# Mutating a nanobody against a Fusobacterium ulcerans HPt domain-containing protein

The surface in question is a mostly helical patch on an HPt domain-containing protein from Fusobacterium ulcerans, where aromatic and aliphatic side chains lie among charged and polar ones. The binder modelled on it is a nanobody of 118 residues. Nothing here is measured: structures and binding outcomes alike are computational predictions.

Target sequence: MNYKEVLKEHGTDIEVTLLRFCQDEKLYKRFLERFFRGENVERIREICKDEKYQELEIATHTYKGVCGNLGLSKLQKYFEEIREKIRKENYENLEELIEKALKEKKELGEALEKSRDWY

Starting nanobody: DVQLVESGGGLVQPGGSLRLSCVASGFKFMLYLMGWVRQAPGKGLEWVSEIDFFGETNYADSVKGRFAISRDNAKNTLYLQMNRLKPEDTAVYYCARGEYDGRKFEYAGQGTQVTVSS

Computed backbone of the complex, before any changes:
Amino acid sequence: MNYKEVLKEHGTDIEVTLLRFCQDEKLYKRFLERFFRGENVERIREICKDEKYQELEIATHTYKGVCGNLGLSKLQKYFEEIREKIRKENYENLEELIEKALKEKKELGEALEKSRDWY
Amino acid sequence: DVQLVESGGGLVQPGGSLRLSCVASGFKFMLYLMGWVRQAPGKGLEWVSEIDFFGETNYADSVKGRFAISRDNAKNTLYLQMNRLKPEDTAVYYCARGEYDGRKFEYAGQGTQVTVSS
């Protein structure tokens, strides 16, 4: 599969998303690569374990926005859910939801790395 | 096509606060490195702060802990919250745009004057 087919399987509206990136696939891939190779998102696991919920809300709000701009709709929904739970002071199963989000990030990142035209 | 319009400057006493705004048009705001530079009377341009696509911020040592940069991509607006202002902060403040993953600014607005005086 090419990288766009991988993204579509994971819920991305490719045409809408590429409009945001000026129809420049090299630019879009650069931002995607930077997002998936970064480890900032994974730090939410530690932030949650340390019960730093104000910091966690700020981080998930940021990642929701970034994922929305990149067209990563599944991840965007996970971060929205996590943020809403924190805002309602509902911390039950929050770690589980975080692990689901991080699993999706890992799986999509690995699928993109294996795509035919990633490089 | 590219327009950067700064506002929010003014005269303030030492220790005071101001919030600068910059409304952008003519480009895909969210993709670009955005920031603030300033020019004090008789001096060259000084980099103040920047914020990238991912929301990562950087500050000059002279303003760190006192200034906070932020962006609202839905409104194409860049902000600079300036607290505990000092006379040394007196300058024209310019909103600036860099390349999407670049490290230097290529475009700047017309500026907004900040004067810190007792």
């Amino acid at each position: 599969m090419n990288y766009k087919e991988v993204l579509k399987e994971h819920g991305t509206d490719i045409e809408v998303t590429l409009l945001r990136f000026c129809q420049d696939e090299k630019l879009y891939k650069r931002f995607l690569e930077r997002f998936f190779r970064g480890e900032n998102v994974e730090r939410i696991r530690e932030i949650c374990k340390d019960e730093k919920y104000q910091e966690l809300e700020i981080a998930t709000h940021t990642y929701k926005g970034v994922c929305g701009n990149l067209g990563l709709s599944k991840l965007q929904k996970y971060f929205e859910e996590i943020r809403e739970k924190i805002r309602k002071e509902n911390y039950e199963n929050l770690e589980e939801l975080i692990e689901k989000a991080l699993k999706e990030k890992k799986e999509l990142g690995e699928a993109l790395e294996k795509s035919r035209d990633w490089y | 096509d590219v327009q950067l319009v700064e506002s929010g400057g003014g005269l303030v006493q030492p220790g005071g606060s101001l919030r600068l705004s910059c409304v952008a048009s003519g480009f895909k705001f969210m993709l670009y490195l955005m920031g603030w530079v300033r020019q004090a009377p008789g001096k060259g341009l000084e980099w103040v702060s920047e914020i990238d696509f991912f929301g990562e911020t950087n500050y000059a040592d002279s303003v760190k802990g006192r200034f906070a940069i932020s962006r609202d991509n839905a409104k194409n607006t860049l902000y600079l919250q300036m607290n505990r202002l000092k006379p040394e902060d007196t300058a024209v403040y310019y909103c600036a745009r860099g390349e999407y993953d670049g490290r230097k600014f290529e475009y700047a607005g017309q500026g907004t004057q900040v004067t810190v005086s007792s």

Numbering is sequential along each chain and follows no antibody scheme. Every step mutates the parent sequence, meaning the best nanobody so far. The starting design has no reliably modelled position on the target.

## Step 1: p.Lys28Pro and p.Met30Trp

Might the variant with p.Lys28Pro and p.Met30Trp be expected to bind the target more poorly? Yes, poorer binding is expected, and both mutations are dropped.

Proline restricts the backbone and tryptophan adds bulk. Neither design can be placed reliably, however, so contacts cannot explain the result, and the two effects cannot be separated.

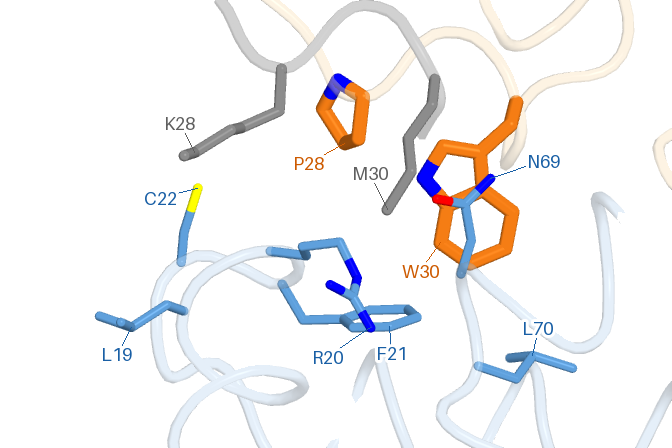
The p.Lys28Pro and p.Met30Trp sites, with old side chains in gray, new ones in orange and target residues, including Arg20, Phe21, Cys22 and Asn69, in blue. These views use one predicted model apiece and draw its polar contacts as dashes; the text follows the consensus of the predictions, so the two can differ.

## Step 2: p.Leu31Asp

Is p.Leu31Asp likely to harm binding? Yes, it is predicted to be harmful, so the parent sequence stands.

A hydrophobic side chain becomes a short, charged one that is costly to bury. That is only a possible cause, since the binding geometry is uncertain before and after.

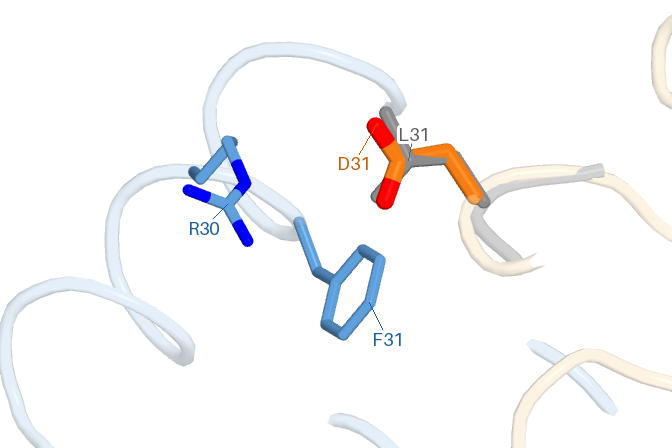
The p.Leu31Asp site with target Arg30 and Phe31, the old binder laid onto the new pose.

## Step 3: p.Asp101Pro

Is the p.Asp101Pro variant predicted to bind worse than the parent sequence? Yes, it is worse, and the binder keeps Asp101.

Proline removes a negative charge and stiffens the third binding loop. With no dependable model of either complex, it is unclear which matters.

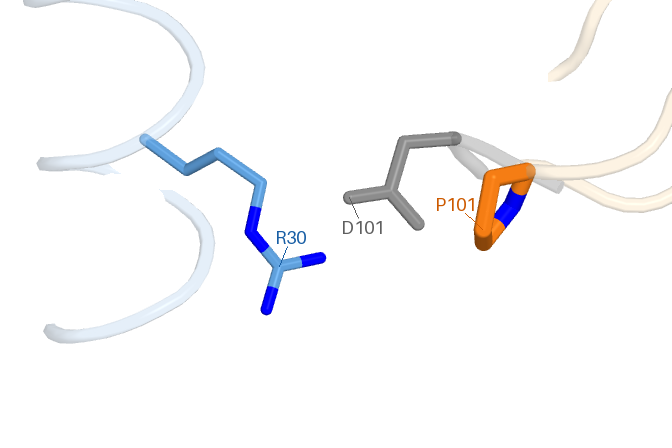
The p.Asp101Pro site with target Arg30.

## Step 4: p.Met30Leu and p.Tyr100Arg

How does the variant with p.Met30Leu and p.Tyr100Arg stack up against the parent sequence? It is ahead on predicted binding, and both mutations are carried forward.

The nanobody now has a well-defined position. Its Leu30 rests against target Arg20 and Asn69, and its Arg100 forms a salt bridge with target Asp24. Either contact could help, and this step cannot divide the credit.

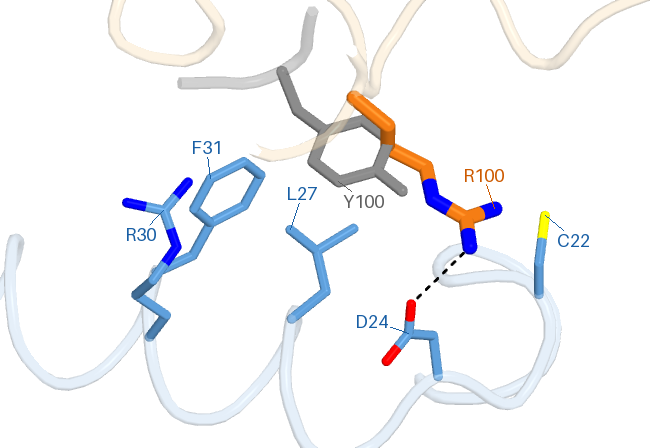
The p.Tyr100Arg site with target Cys22, Asp24, Leu27, Arg30 and Phe31.

## Step 5: p.Phe54Leu

Which direction does predicted binding move with p.Phe54Leu? Sharply downward, so the mutation is discarded.

Binder Phe54 nestles among target Phe31, Arg34, Phe35 and Val66, whereas the leucine variant has no trustworthy placement. Leucine is also hydrophobic, which suggests that the size and flat face of the ring matter here.

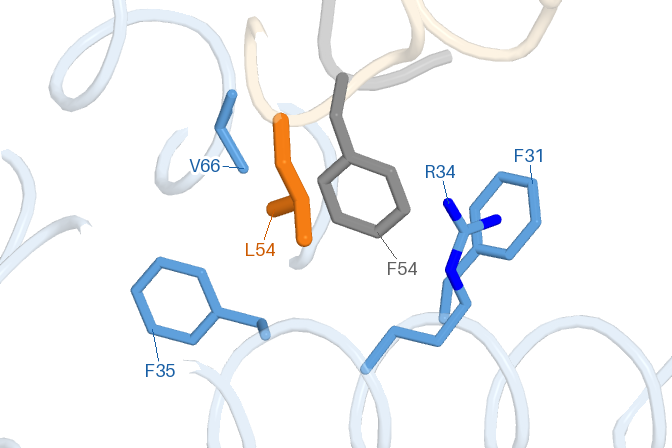
The p.Phe54Leu site with target Phe31, Arg34, Phe35 and Val66.

## Step 6: p.Phe53Tyr

Does the p.Phe53Tyr variant retain, exceed or fall short of the predicted binding of the parent sequence? It falls far short and is set aside.

Binder Phe53 lies against target Phe21, Phe31, Asn69 and Leu70. Tyrosine adds only a hydroxyl, yet the complex becomes uncertain. This largely nonpolar site may lack the room or the hydrogen-bond partner that a hydroxyl needs.

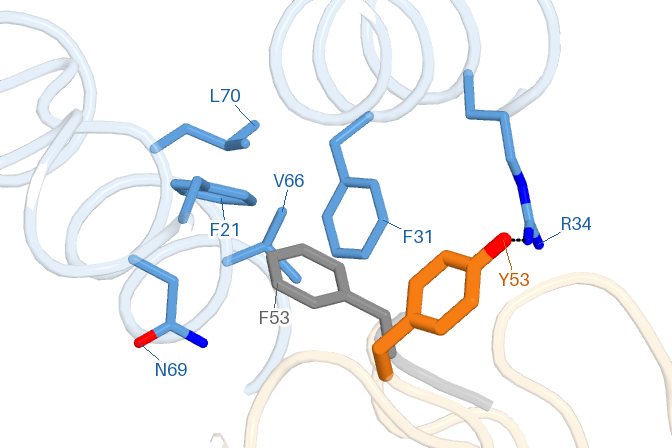
The p.Phe53Tyr site with target residues including Phe21, Phe31, Asn69 and Leu70.

## Step 7: p.Gly55Met

Might the p.Gly55Met variant be expected to bind more poorly? No; it is predicted to bind far better and becomes the parent sequence.

Binder Gly55 makes no lasting contact, while methionine reaches target Thr62. Its long, flexible side chain probably extends the packed surface beside the binder's Phe53 and Phe54. Replacing glycine may also steady the loop.

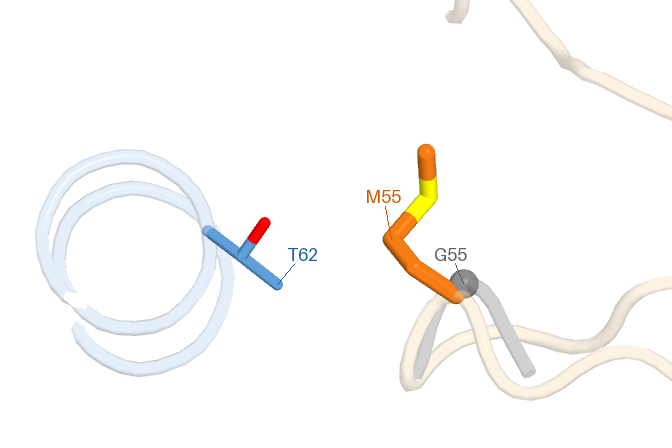
The p.Gly55Met site with target Thr62.

## Step 8: p.Leu31Trp and p.Arg103Phe

Are p.Leu31Trp and p.Arg103Phe together likely to harm binding? Yes, the predicted harm is large, and neither is kept.

Binder Leu31 touches target Phe21 and Leu27. Tryptophan keeps both, adds target Cys22 and hydrogen-bonds to the backbone of target Arg20. Binder position 103 has no consistent contact in either form. Elsewhere, binder Glu56 loses its salt bridge with target Arg34. The local gains may come at the price of a shifted interface, though neither mutation can be blamed alone.

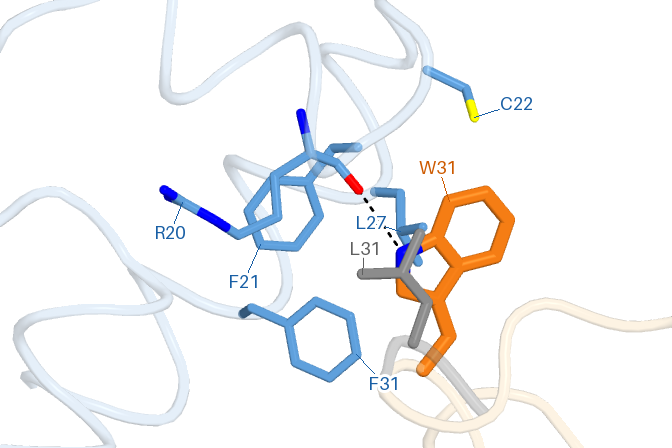
The p.Leu31Trp site with target Arg20, Phe21, Cys22, Leu27 and Phe31.

## Step 9: p.Phe54Val

Is the p.Phe54Val variant worse at binding than the parent sequence? Yes, it is predicted to be far worse and is rejected.

Without the ring that meets target Phe31, Arg34, Phe35 and Val66, the nanobody cannot be positioned with confidence. Valine is probably too short to span those residues.

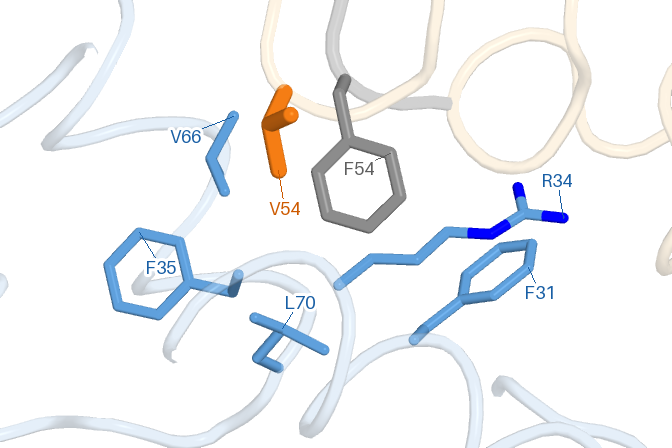
The p.Phe54Val site with target Phe31, Arg34, Phe35, Val66 and Leu70.

## Step 10: p.Phe53Asp and p.Asp101Glu

How does the variant with p.Phe53Asp and p.Asp101Glu compare on predicted binding? It is far behind the parent sequence, which stays unchanged.

Beforehand, binder Phe53 occupies its largely hydrophobic site and binder Asp101 forms a salt bridge with target Arg30. Afterwards, no reliable arrangement emerges. Trading a ring for a charge is more drastic than lengthening an acid, but neither mutation is isolated here.

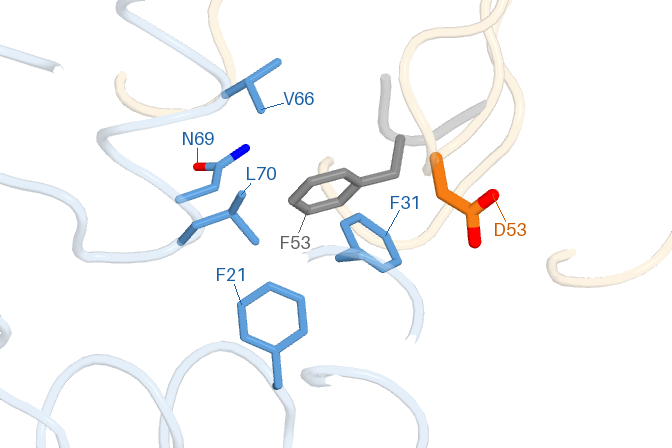
The p.Phe53Asp site with target Phe21, Phe31, Val66, Asn69 and Leu70.

## Step 11: p.Leu30Met

Which way does predicted binding move with p.Leu30Met? Downward, so leucine stays.

Both side chains touch target Arg20 and Asn69, so the contacts do not explain the difference. Leucine may lose less freedom on binding than flexible methionine. This reversal does suggest that leucine contributes to the gain in step 4.

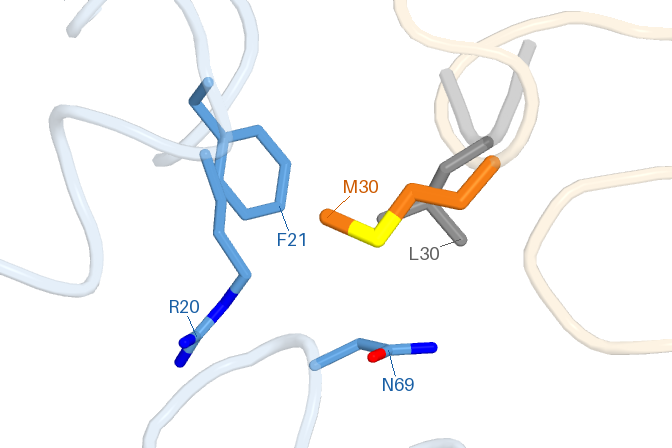
The p.Leu30Met site with target Arg20, Phe21 and Asn69.

## Step 12: p.Phe54Leu

With binder Met55 now present, does p.Phe54Leu retain, exceed or fall short of the parent sequence's binding? It is predicted to fall far short, and phenylalanine remains.

This time the variant's contacts can be read. Leucine still meets target Arg34 and Phe35 but loses target Phe31 and Val66, supporting the idea that the ring is needed to fill the site.

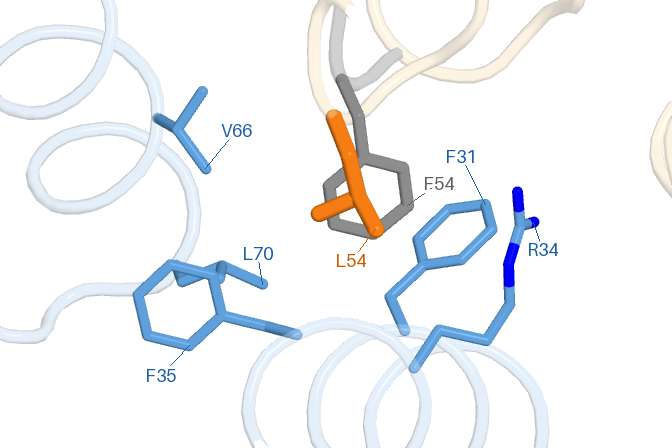
The p.Phe54Leu site with target Phe31, Arg34, Phe35, Val66 and Leu70.

## Step 13: p.Phe54Val and p.Arg100His

Might a variant carrying p.Phe54Val and p.Arg100His bind more poorly? Yes, much poorer binding is expected, and the pair is dropped.

In the parent sequence, Phe54 fills its site, while Arg100 pairs with target Asp24 and leans on target Leu27. The variant's placement is uncertain. Valine alone causes a large predicted loss in step 9, so this result says little about histidine.

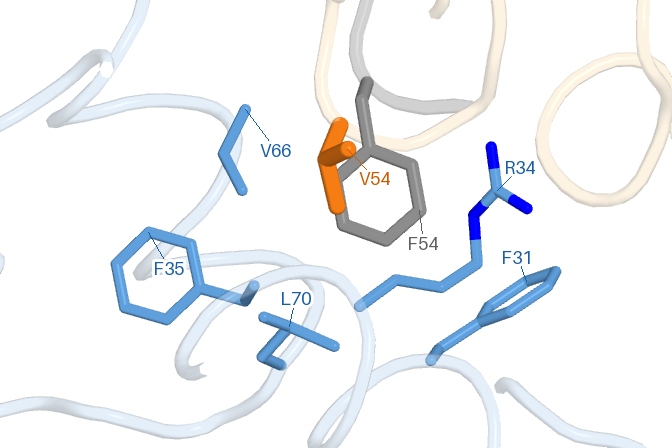
The p.Phe54Val site with target Phe31, Arg34, Phe35, Val66 and Leu70.

## Step 14: p.Arg100His

Is p.Arg100His alone likely to harm binding? No, it is predicted to be beneficial and joins the parent sequence.

Histidine gives up the salt bridge with target Asp24, keeps contact with target Leu27 and gains target Phe31. A compact ring against these hydrophobic residues may be worth more than a charge pair competing with water. Valine therefore probably accounts for the loss in step 13.

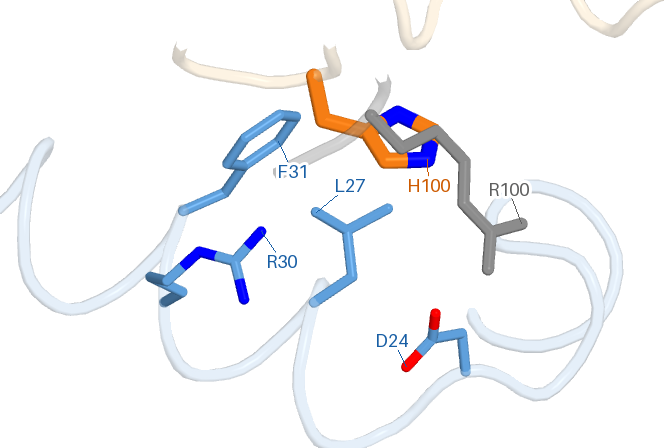
The p.Arg100His site with target Asp24, Leu27, Arg30 and Phe31.

## Step 15: p.Leu30Met

With binder His100 in place, is the p.Leu30Met variant worse than the parent sequence? Yes, its predicted binding is worse, and it is not adopted.

Target Arg20 and Asn69 remain the partners of either residue. The preference for leucine thus holds in both backgrounds, still without an explanation from the contacts.

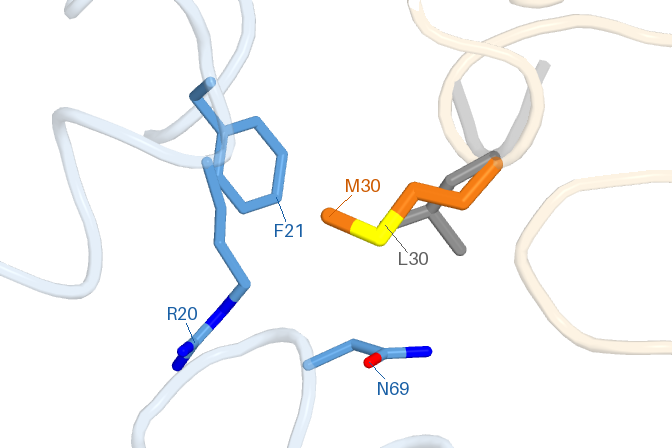
The p.Leu30Met site with target Arg20, Phe21 and Asn69.

## Step 16: p.Leu30Ile

How does the p.Leu30Ile variant stack up against the parent sequence? It is behind on predicted binding, so leucine is retained.

Isoleucine keeps contact with target Asn69 but loses target Arg20. It matches leucine in size but branches closer to the backbone, so shape is the likely cause.

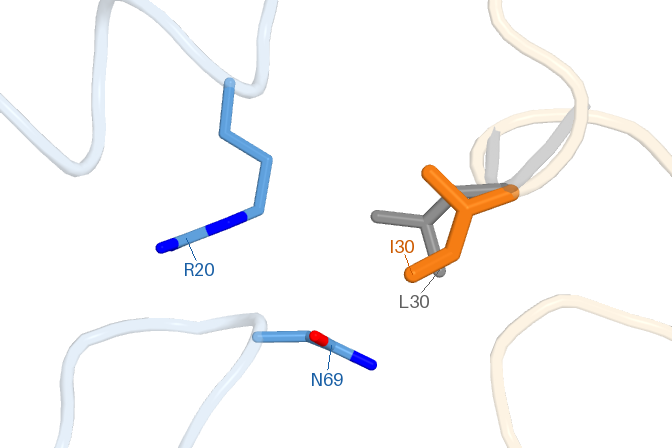
The p.Leu30Ile site with target Arg20 and Asn69.

## The resulting design and the target's preferences

The best design carries p.Met30Leu, p.Gly55Met and p.Tyr100His. It is predicted to bind far better than the start, with a confidently modelled interface.

Final nanobody: DVQLVESGGGLVQPGGSLRLSCVASGFKFLLYLMGWVRQAPGKGLEWVSEIDFFMETNYADSVKGRFAISRDNAKNTLYLQMNRLKPEDTAVYYCARGEHDGRKFEYAGQGTQVTVSS

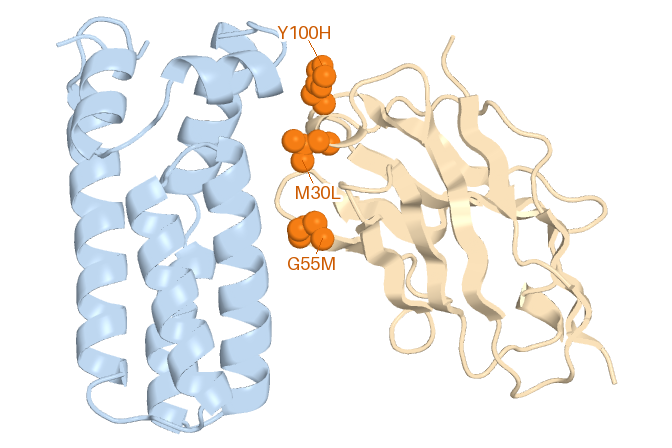
The whole final complex, with the target in pale blue, the binder in pale orange and side chains that differ from the start as orange spheres.

The predictions favor an aromatic core: binder Phe53 against target Phe21, Phe31, Asn69 and Leu70, and binder Phe54 against target Phe31, Arg34, Phe35 and Val66. Around it, they favor binder Met55 on target Thr62, binder His100 on target Leu27 and Phe31, and binder Leu30 on target Arg20 and Asn69.

The final model also places binder Lys28 on target Arg20 and Cys22, and binder Leu31 on target Phe21. Acidic side chains meet the target's arginines: binder Asp52 and Glu56 pair with target Arg34, and binder Asp101 with target Arg30. Binder Glu56 also hydrogen-bonds to target Asn40. The individual worth of these contacts is less certain.

The predictions argue against smaller aliphatic residues at binder position 54, added polarity at 53, methionine or isoleucine at 30, aspartate at 31 and proline at 101. Overall, they favor closely fitted rings and hydrophobic side chains, with the surrounding salt bridges to the target's arginines left intact.